# Mutations in a minibinder against a Nitrobacteraceae toxin

The binder covers a patch of a Nitrobacteraceae toxin formed by a helix, the loop that follows it and a neighbouring strand. This surface combines aromatic and small nonpolar side chains with charged ones, chiefly arginines.

Target sequence: MQSSRLLRPQAREDALEIWQYIAADNETAASALLHRFDRAVQTLATNPFAGRERAELGPGIRSFPVGNYILFYVPAANAVEVVRILHAARDITTEDLG

Starting sequence of the 80-residue helical binder: MEKFKNFEELEEAVLEIGKKIDPYQEKYEKGEKLSEYKSGLVQLSFEINYKMFIALENEDFEKTTKYYNKLKEVLEKLEQ

Predicted starting complex, target first:
């Protein structure tokens, strides 16, 4: 559960909502996607600047795509803090990131 | 140009080179002054690193290897 420590409450709720949405049709696919999110967060924690800078969304905000979703996060020393997980098709604004 | 035997070997290399580039990227993000030459190298490294990690997440062996080797060249220049 080390990865849950790296997610803000809203990002955790995002992941749950995404899982529930997909699992309605395919639980295996839903679980596989959450596994991809978890792997991506672990990778970003070791390489915090791998994501694209999104300064227009807030100081320190970076983004990294996973499937049809985007992880929004803030780098820290040997860690990342995931702020939101949102569908790539959304028009994303500062208000979405809190 | 490095070549890798399998995806596990490539993934390990990608994570390692990322750790080596991180200090340069962090200094740039904090606004520490760099020469125009090194600043340009760091800016290039952000783009290459982003593409490399996207390719890695998509399990694209060929693209990941390509961007790894490009990033390695940038890192070598930064270390000079």
């Amino acid at each position: 559960m080390q990865s849950s420590r790296l997610l803000r409450p809203q990002a955790r709720e995002d992941a749950l909502e995404i899982w529930q949405y997909i699992a309605a049709d395919n639980e295996t696919a839903a679980s596989a996607l959450l596994h991809r999110f978890d792997r991506a967060v672990q990778t970003l924690a070791t390489n915090p600047f791998a994501g694209r800078e999104r300064a227009e969304l807030g100081p320190g905000i970076r983004s990294f795509p996973v499937g049809n979703y985007i992880l929004f996060y803030v780098p820290a020393a040997n860690a990342v803090e995931v702020v939101r997980i949102l569908h790539a098709a959304r028009d994303i604004t500062t208000e979405d990131l809190g | 140009m490095e070549k890798f035997k399998n995806f596990e070997e490539l993934e390990e290399a990608v994570l390692e080179i990322g750790k080596k580039i991180d200090p340069y990227q962090e200094k740039y993000e904090k606004g520490e002054k760099l020469s125009e030459y090194k600043s340009g190298l760091v800016q290039l490294s952000f783009e290459i690193n982003y593409k490399m990690f996207i390719a890695l997440e998509n399990e694209d062996f060929e693209k990941t290897t390509k961007y790894y080797n490009k990033l390695k060249e940038v890192l070598e220049k930064l270390e000079q």

Initially, binder helix 1 lies against the target loop around Phe49, while helix 2 reaches across the target helix, the loop and the strand around Phe64. Each variant is built on the baseline, the best design up to that point. All structures and outcomes here are computed, and none rests on a measurement.

## 1. Leu15Met

By the model's reckoning, Leu15Met is a stronger binder than the starting design. Leu15, on helix 1, only grazes target Thr43, Thr46 and Asn47, whereas methionine settles against Thr43. Its longer, flexible side chain may reach the target helix more easily. Met15 is carried forward.

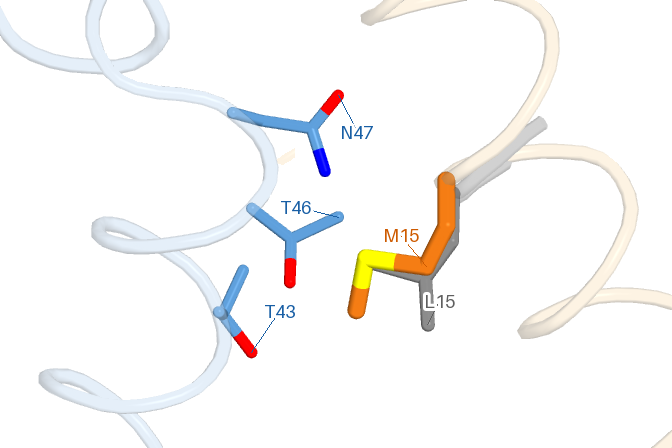
Leu15Met, with the old side chain in gray, the new one in orange, and target Thr43, Thr46 and Asn47 in blue. Each close-up shows one of several predicted models, with close polar atoms joined by dashes; a bond that most other predictions lack is treated as absent in the text.

## 2. Tyr50Ser

All told, Tyr50Ser is predicted to bind more weakly. On helix 2, the tyrosine lies against target Gly51, Arg52 and Pro65. Serine instead hydrogen-bonds to the backbone of target Ala50, which apparently cannot repay the loss of the ring's broad packing surface. Tyr50 stays.

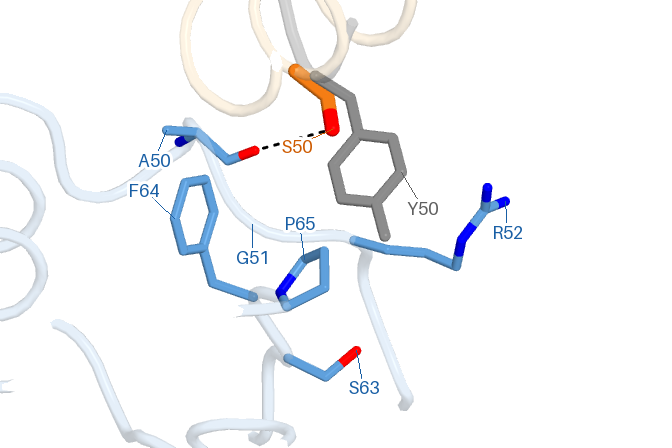
Tyr50Ser beside target Ala50, Gly51, Arg52 and Pro65.

## 3. Ile54Val

For Ile54Val, the computed verdict is an improved binder. Both side chains at this helix 2 position meet target Phe64 and Pro65, so the contacts leave the gain unexplained. Valine may fit this nonpolar surface with less crowding. It joins the baseline.

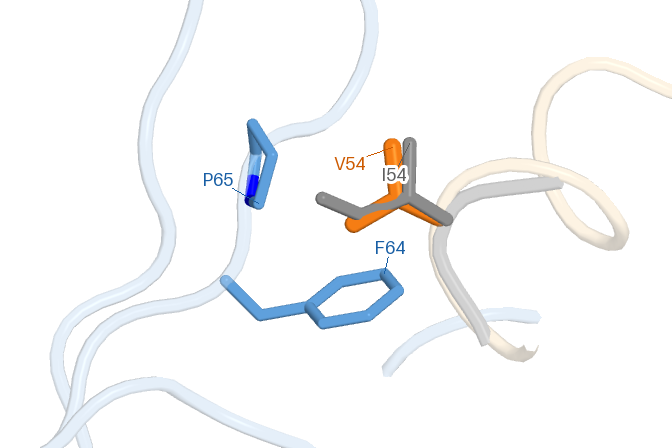
Ile54Val with target Phe64 and Pro65.

## 4. Asp22Gln+Tyr68Phe

The model rates Asp22Gln+Tyr68Phe a stronger binder than the baseline. On helix 1, Asp22 skims target residues Thr46 to Phe49, while the longer, neutral glutamine rests on Pro48 and Phe49. Binder position 68, on helix 3, has no lasting target contact with either ring. Gln22 is thus the likelier contributor, although this variant cannot separate the mutations. Both are kept.

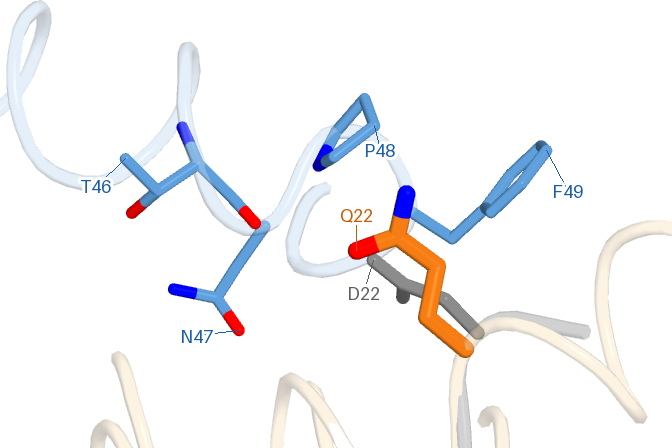
Asp22Gln near target Thr46, Asn47, Pro48 and Phe49.

## 5. Met15Leu

Overall, the reversion Met15Leu is expected to bind about as well as the baseline. Leucine again only brushes target Thr43 and Asn47, while binder Lys19 gains a backbone hydrogen bond with Asn47. That bond may offset the lost packing, and methionine's earlier advantage seems to depend on context. Met15 remains.

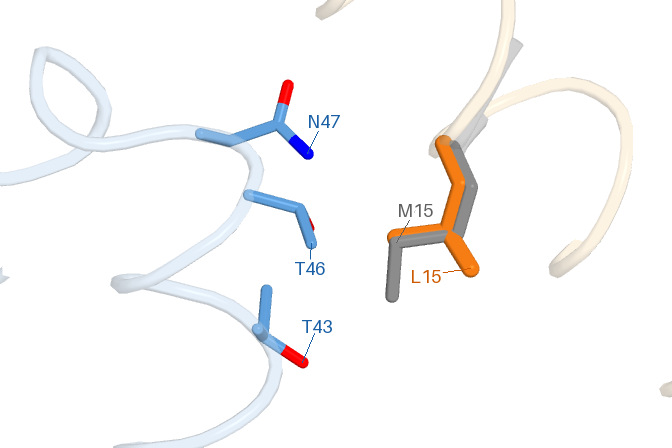
Met15Leu with target Thr43, Thr46 and Asn47.

## 6. Gln22Ala

The prediction for Gln22Ala is a severely impaired binder. Alanine contacts target Asn47 in place of Pro48 and Phe49. Nearby, binder Met15 moves from target Thr43 to Thr46, binder Lys19 also meets Thr46, and binder Gly18 gains a backbone hydrogen bond with target Asn47. This suggests that helix 1 shifts unfavorably without the longer side chain. Gln22 is retained.

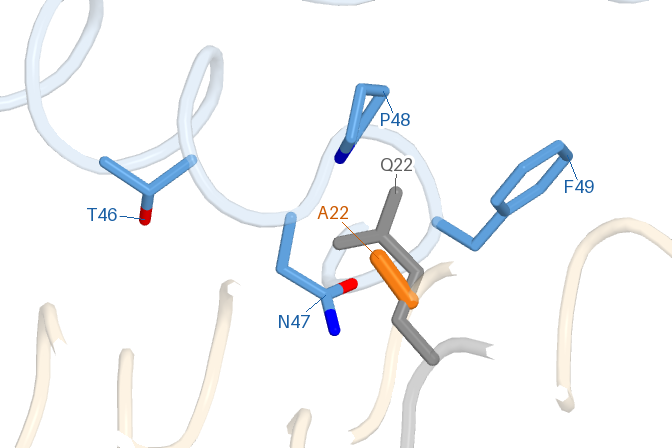
Gln22Ala beside target Thr46, Asn47, Pro48 and Phe49.

## 7. Tyr50Glu

By the model's reckoning, Tyr50Glu is a weaker binder than the baseline. Glutamate still touches target Arg52 but gives up Gly51 and Pro65. Binder Glu47 loses its salt bridge to that arginine, and binder Val54 loses target Phe64, although binder Lys19 gains a backbone hydrogen bond with target Asn47. As with serine, the missing ring is a plausible cause. Tyr50 stays.

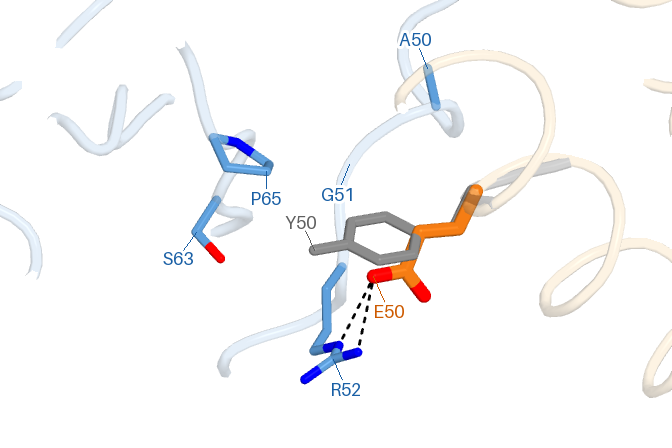
Tyr50Glu with target Gly51, Arg52 and Pro65.

## 8. Glu57Lys

All told, Glu57Lys is predicted to bind far more weakly. Glu57, on helix 2, forms a salt bridge with target Arg36 and lies against Phe64 and Val66. Lysine keeps only the Phe64 contact, and its positive charge is probably unwelcome near the arginine. The baseline is unchanged.

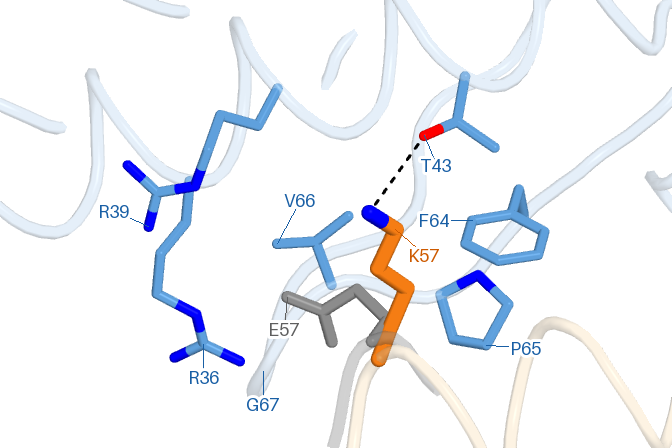
Glu57Lys among target Arg36, Arg39, Phe64 and Val66.

## 9. Lys19Leu

For Lys19Leu, the computed verdict is an equivalent binder. Either side chain at this helix 1 position makes only glancing contact with target Thr46 and Asn47, so a hydrophobic replacement probably has little to bury itself against. Lys19 remains.

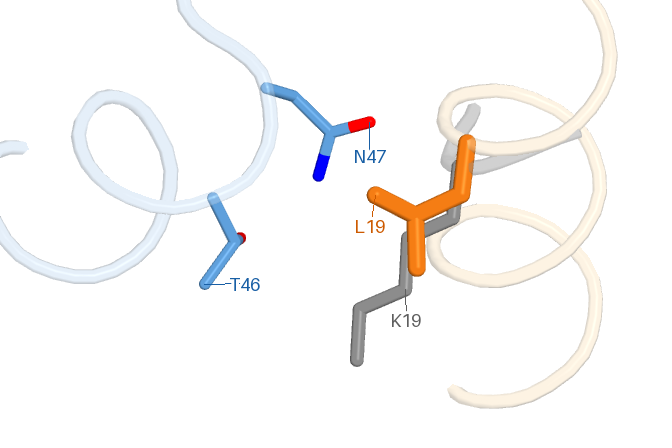
Lys19Leu near target Thr46 and Asn47.

## 10. Glu57Asp

The model rates Glu57Asp a weaker binder than the baseline. Aspartate keeps the salt bridge to target Arg36, adds a backbone hydrogen bond with it and still meets Phe64. However, contact with target Val66 disappears, as does the bridge between binder Glu47 and target Arg52. Charge alone appears insufficient when the side chain is shorter. Glu57 is kept.

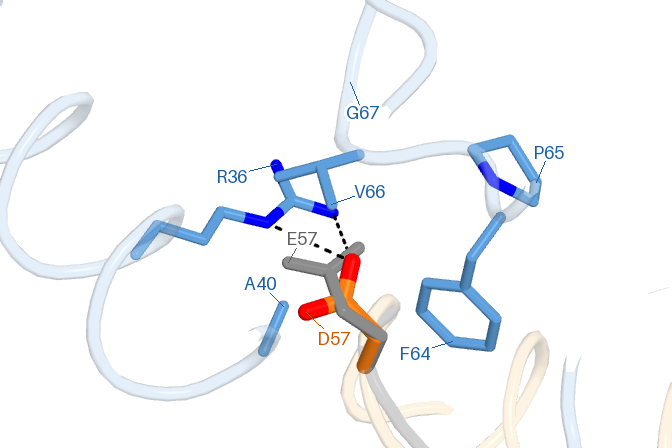
Glu57Asp with target Arg36, Phe64 and Val66.

## 11. Glu79Lys

Overall, Glu79Lys leaves predicted binding about the same. Neither residue at this site near the end of helix 3 steadily engages the target, which probably explains why the charge reversal is tolerated. The mutation is not adopted.

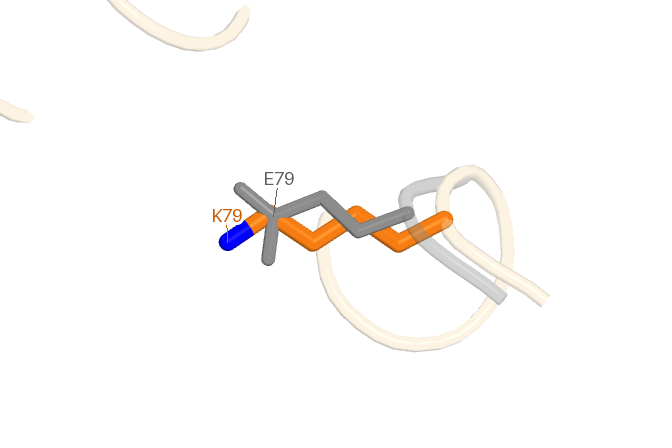
Glu79Lys, with no target residue close enough to be drawn.

## 12. Gln25His

The prediction for Gln25His is an improved binder. This helix 1 position rests on target Phe49 before and after the change. The flat imidazole may pair better with the phenyl ring, though the contacts alone do not establish this. His25 enters the baseline.

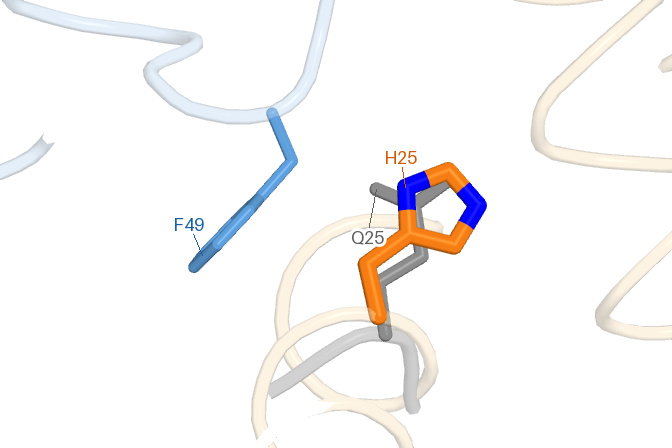
Gln25His beside target Phe49.

## 13. Glu57Ile

By the model's reckoning, Glu57Ile is a weaker binder than the baseline. Isoleucine makes nonpolar contact with target Ala40 and Phe64 but forfeits Val66 and the salt bridge to Arg36. A new bridge from binder Glu59 to target Arg39 apparently fails to make up the difference. Glu57 stays.

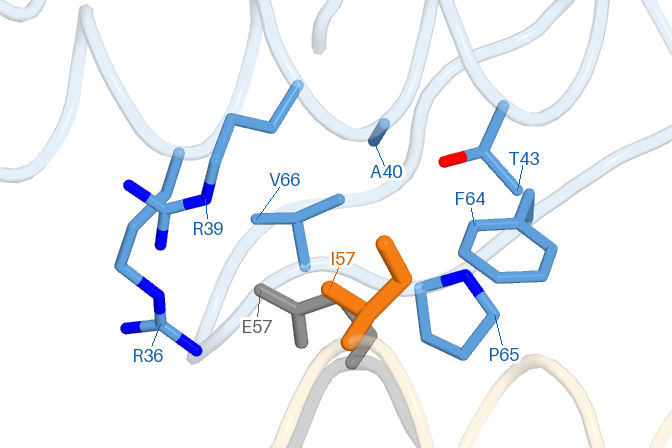
Glu57Ile among target Arg36, Arg39, Ala40, Phe64 and Val66.

## 14. His25Met+Glu47Trp

Taken together, His25Met+Glu47Trp is expected to bind far more weakly. Methionine preserves the contact with target Phe49. On helix 2, tryptophan removes the salt bridge from binder Glu47 to target Arg52 and finds no stable contact of its own. The lost bridge is a plausible cause, but neither mutation is tested alone. Both are discarded.

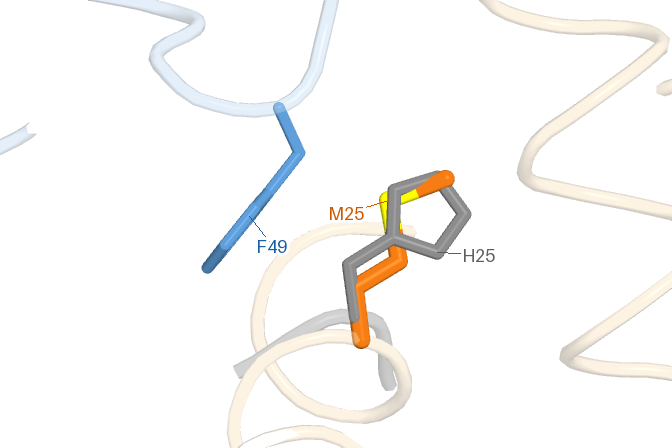
His25Met beside target Phe49.

## 15. His25Ile

For His25Ile, the computed verdict is an impaired binder. Isoleucine still meets target Phe49. Elsewhere, binder Glu11 gains a salt bridge to target Arg39, binder Lys19 a backbone hydrogen bond with target Asn47, and binder Gln22 renewed contact with Phe49. These gains do not explain the decline; a branched aliphatic group may simply suit the phenyl ring less well than histidine does. His25 is retained.

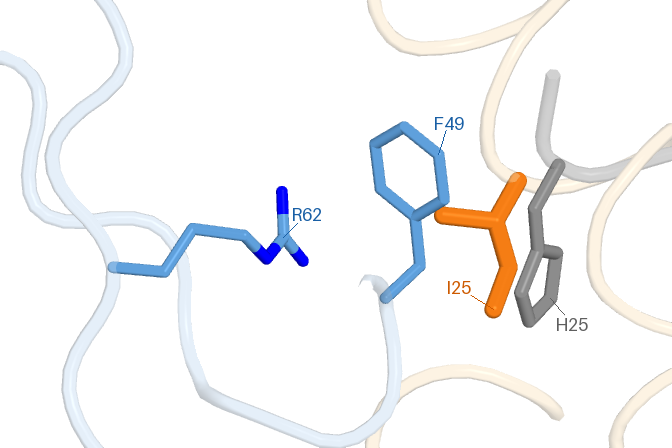
His25Ile with target Phe49 and Arg62.

## 16. Glu57Trp

The model rates Glu57Trp a much weaker binder than the baseline. The indole spreads over target Arg36, Arg39, Ala40, Phe64 and Val66 but cannot form the salt bridge to Arg36. Wider contact seems a poor substitute for charge pairing here, and the bulk may also strain the fit. Glu57 remains.

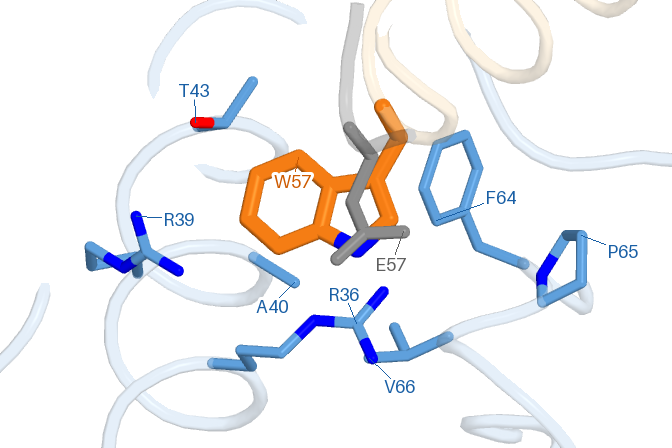
Glu57Trp among target Arg36, Arg39, Ala40, Phe64 and Val66.

## 17. Phe53Glu

All told, Phe53Glu is predicted to bind far more weakly. Binder Phe53, on helix 2, nestles among target Thr43, Asn47, Ala50 and Phe64. Glutamate keeps all but Thr43, which binder Met15 also loses. Both the glutamate and binder Asn49 gain hydrogen bonds to target Asn47, but these probably cannot pay for placing a charge in a largely nonpolar site. Phe53 is kept.

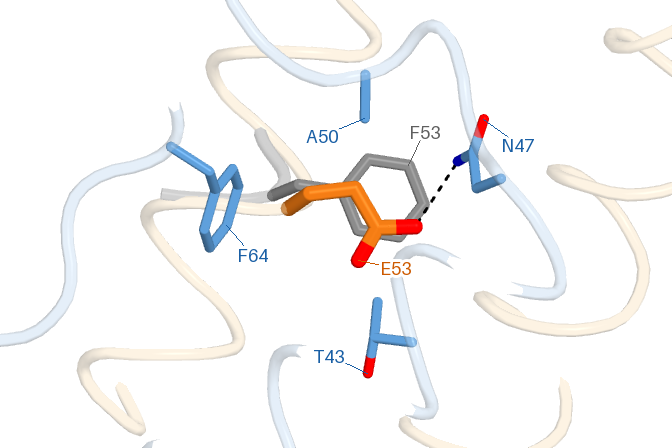
Phe53Glu with target Thr43, Asn47, Ala50 and Phe64.

## 18. Glu29Ile

The prediction for Glu29Ile is an equivalent binder. On helix 1, Glu29 touches target Phe49 and forms a salt bridge with target Arg62, but also sits near the like charge of target Glu53. Isoleucine retains only the Phe49 contact, so lost attraction and relieved repulsion may roughly cancel. Glu29 stays.

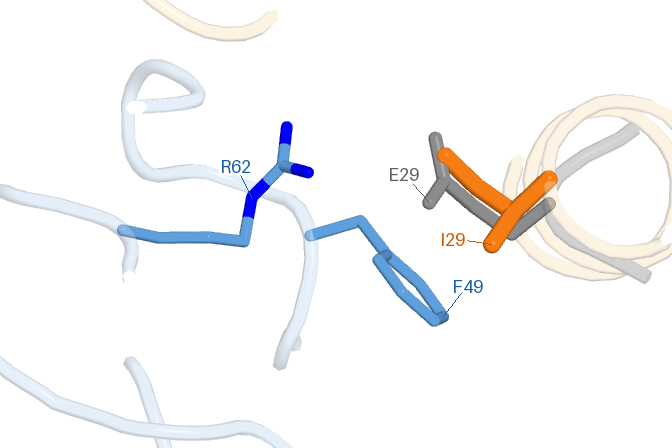
Glu29Ile near target Phe49 and Arg62.

## 19. Gln22Asp

By the model's reckoning, Gln22Asp is a weaker binder than the baseline. Glutamine in this background rests on target Pro48, whereas aspartate meets Phe49 instead. Because binder Phe68 is still present, this reversion isolates position 22 and supports a benefit from glutamine itself, perhaps through its reach and neutrality. Gln22 is retained.

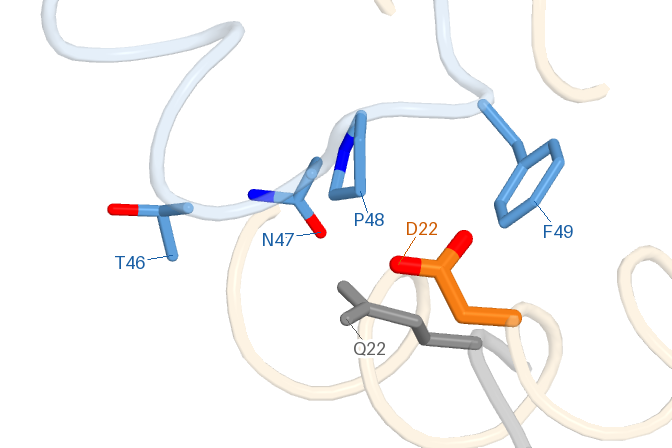
Gln22Asp beside target Thr46, Asn47, Pro48 and Phe49.

## The final design

The best design overall is variant 12, which carries Leu15Met+Asp22Gln+Gln25His+Ile54Val+Tyr68Phe. It is predicted to bind far better than the starting design, and its interface is modelled with confidence.

Final sequence: MEKFKNFEELEEAVMEIGKKIQPYHEKYEKGEKLSEYKSGLVQLSFEINYKMFVALENEDFEKTTKYFNKLKEVLEKLEQ

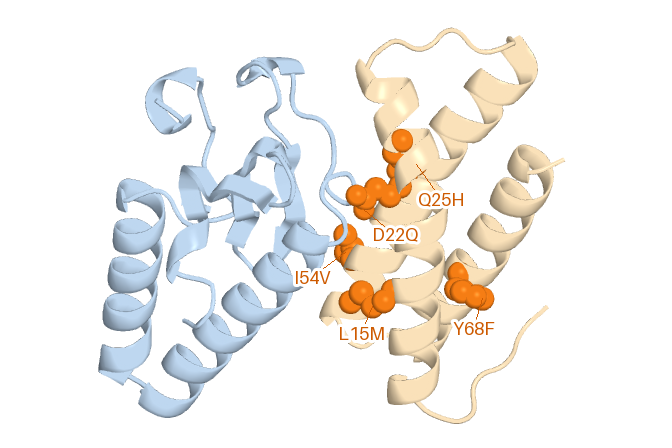
The whole final complex, with the target in pale blue, the binder in pale orange and the side chains that differ from the start as orange spheres.

## What this target wants from a binder

On binder helix 2, the predictions favor a nonpolar centre flanked by acids. Phe53 occupies the site between target Thr43 and Phe64, Tyr50 covers target Gly51, Arg52 and Pro65, and valine is preferred to isoleucine at binder position 54. Binder Glu57 appears to have both the charge for target Arg36 and the length for Val66, and it outperforms lysine, aspartate, isoleucine and tryptophan. Binder Glu47 pairs with target Arg52 and binder Asn58 hydrogen-bonds to target Arg36, although neither contribution is isolated.

On helix 1, the predictions favor Gln22 against target Pro48 and His25 against target Phe49. Binder Met15 reaches target Thr43, but its advantage depends on the background. Binder positions 19, 29 and 79 tolerate the replacements tried, and the separate effect of Phe68 is unknown.

The changes to avoid in the binder, as modelled, are shortening residue 22, placing isoleucine at 25, exchanging the rings at 50 or 53 for small polar or acidic groups, and replacing Glu57, above all with a positive or very bulky side chain. New hydrogen bonds or broader contact do not rescue predicted binding when these features are lost.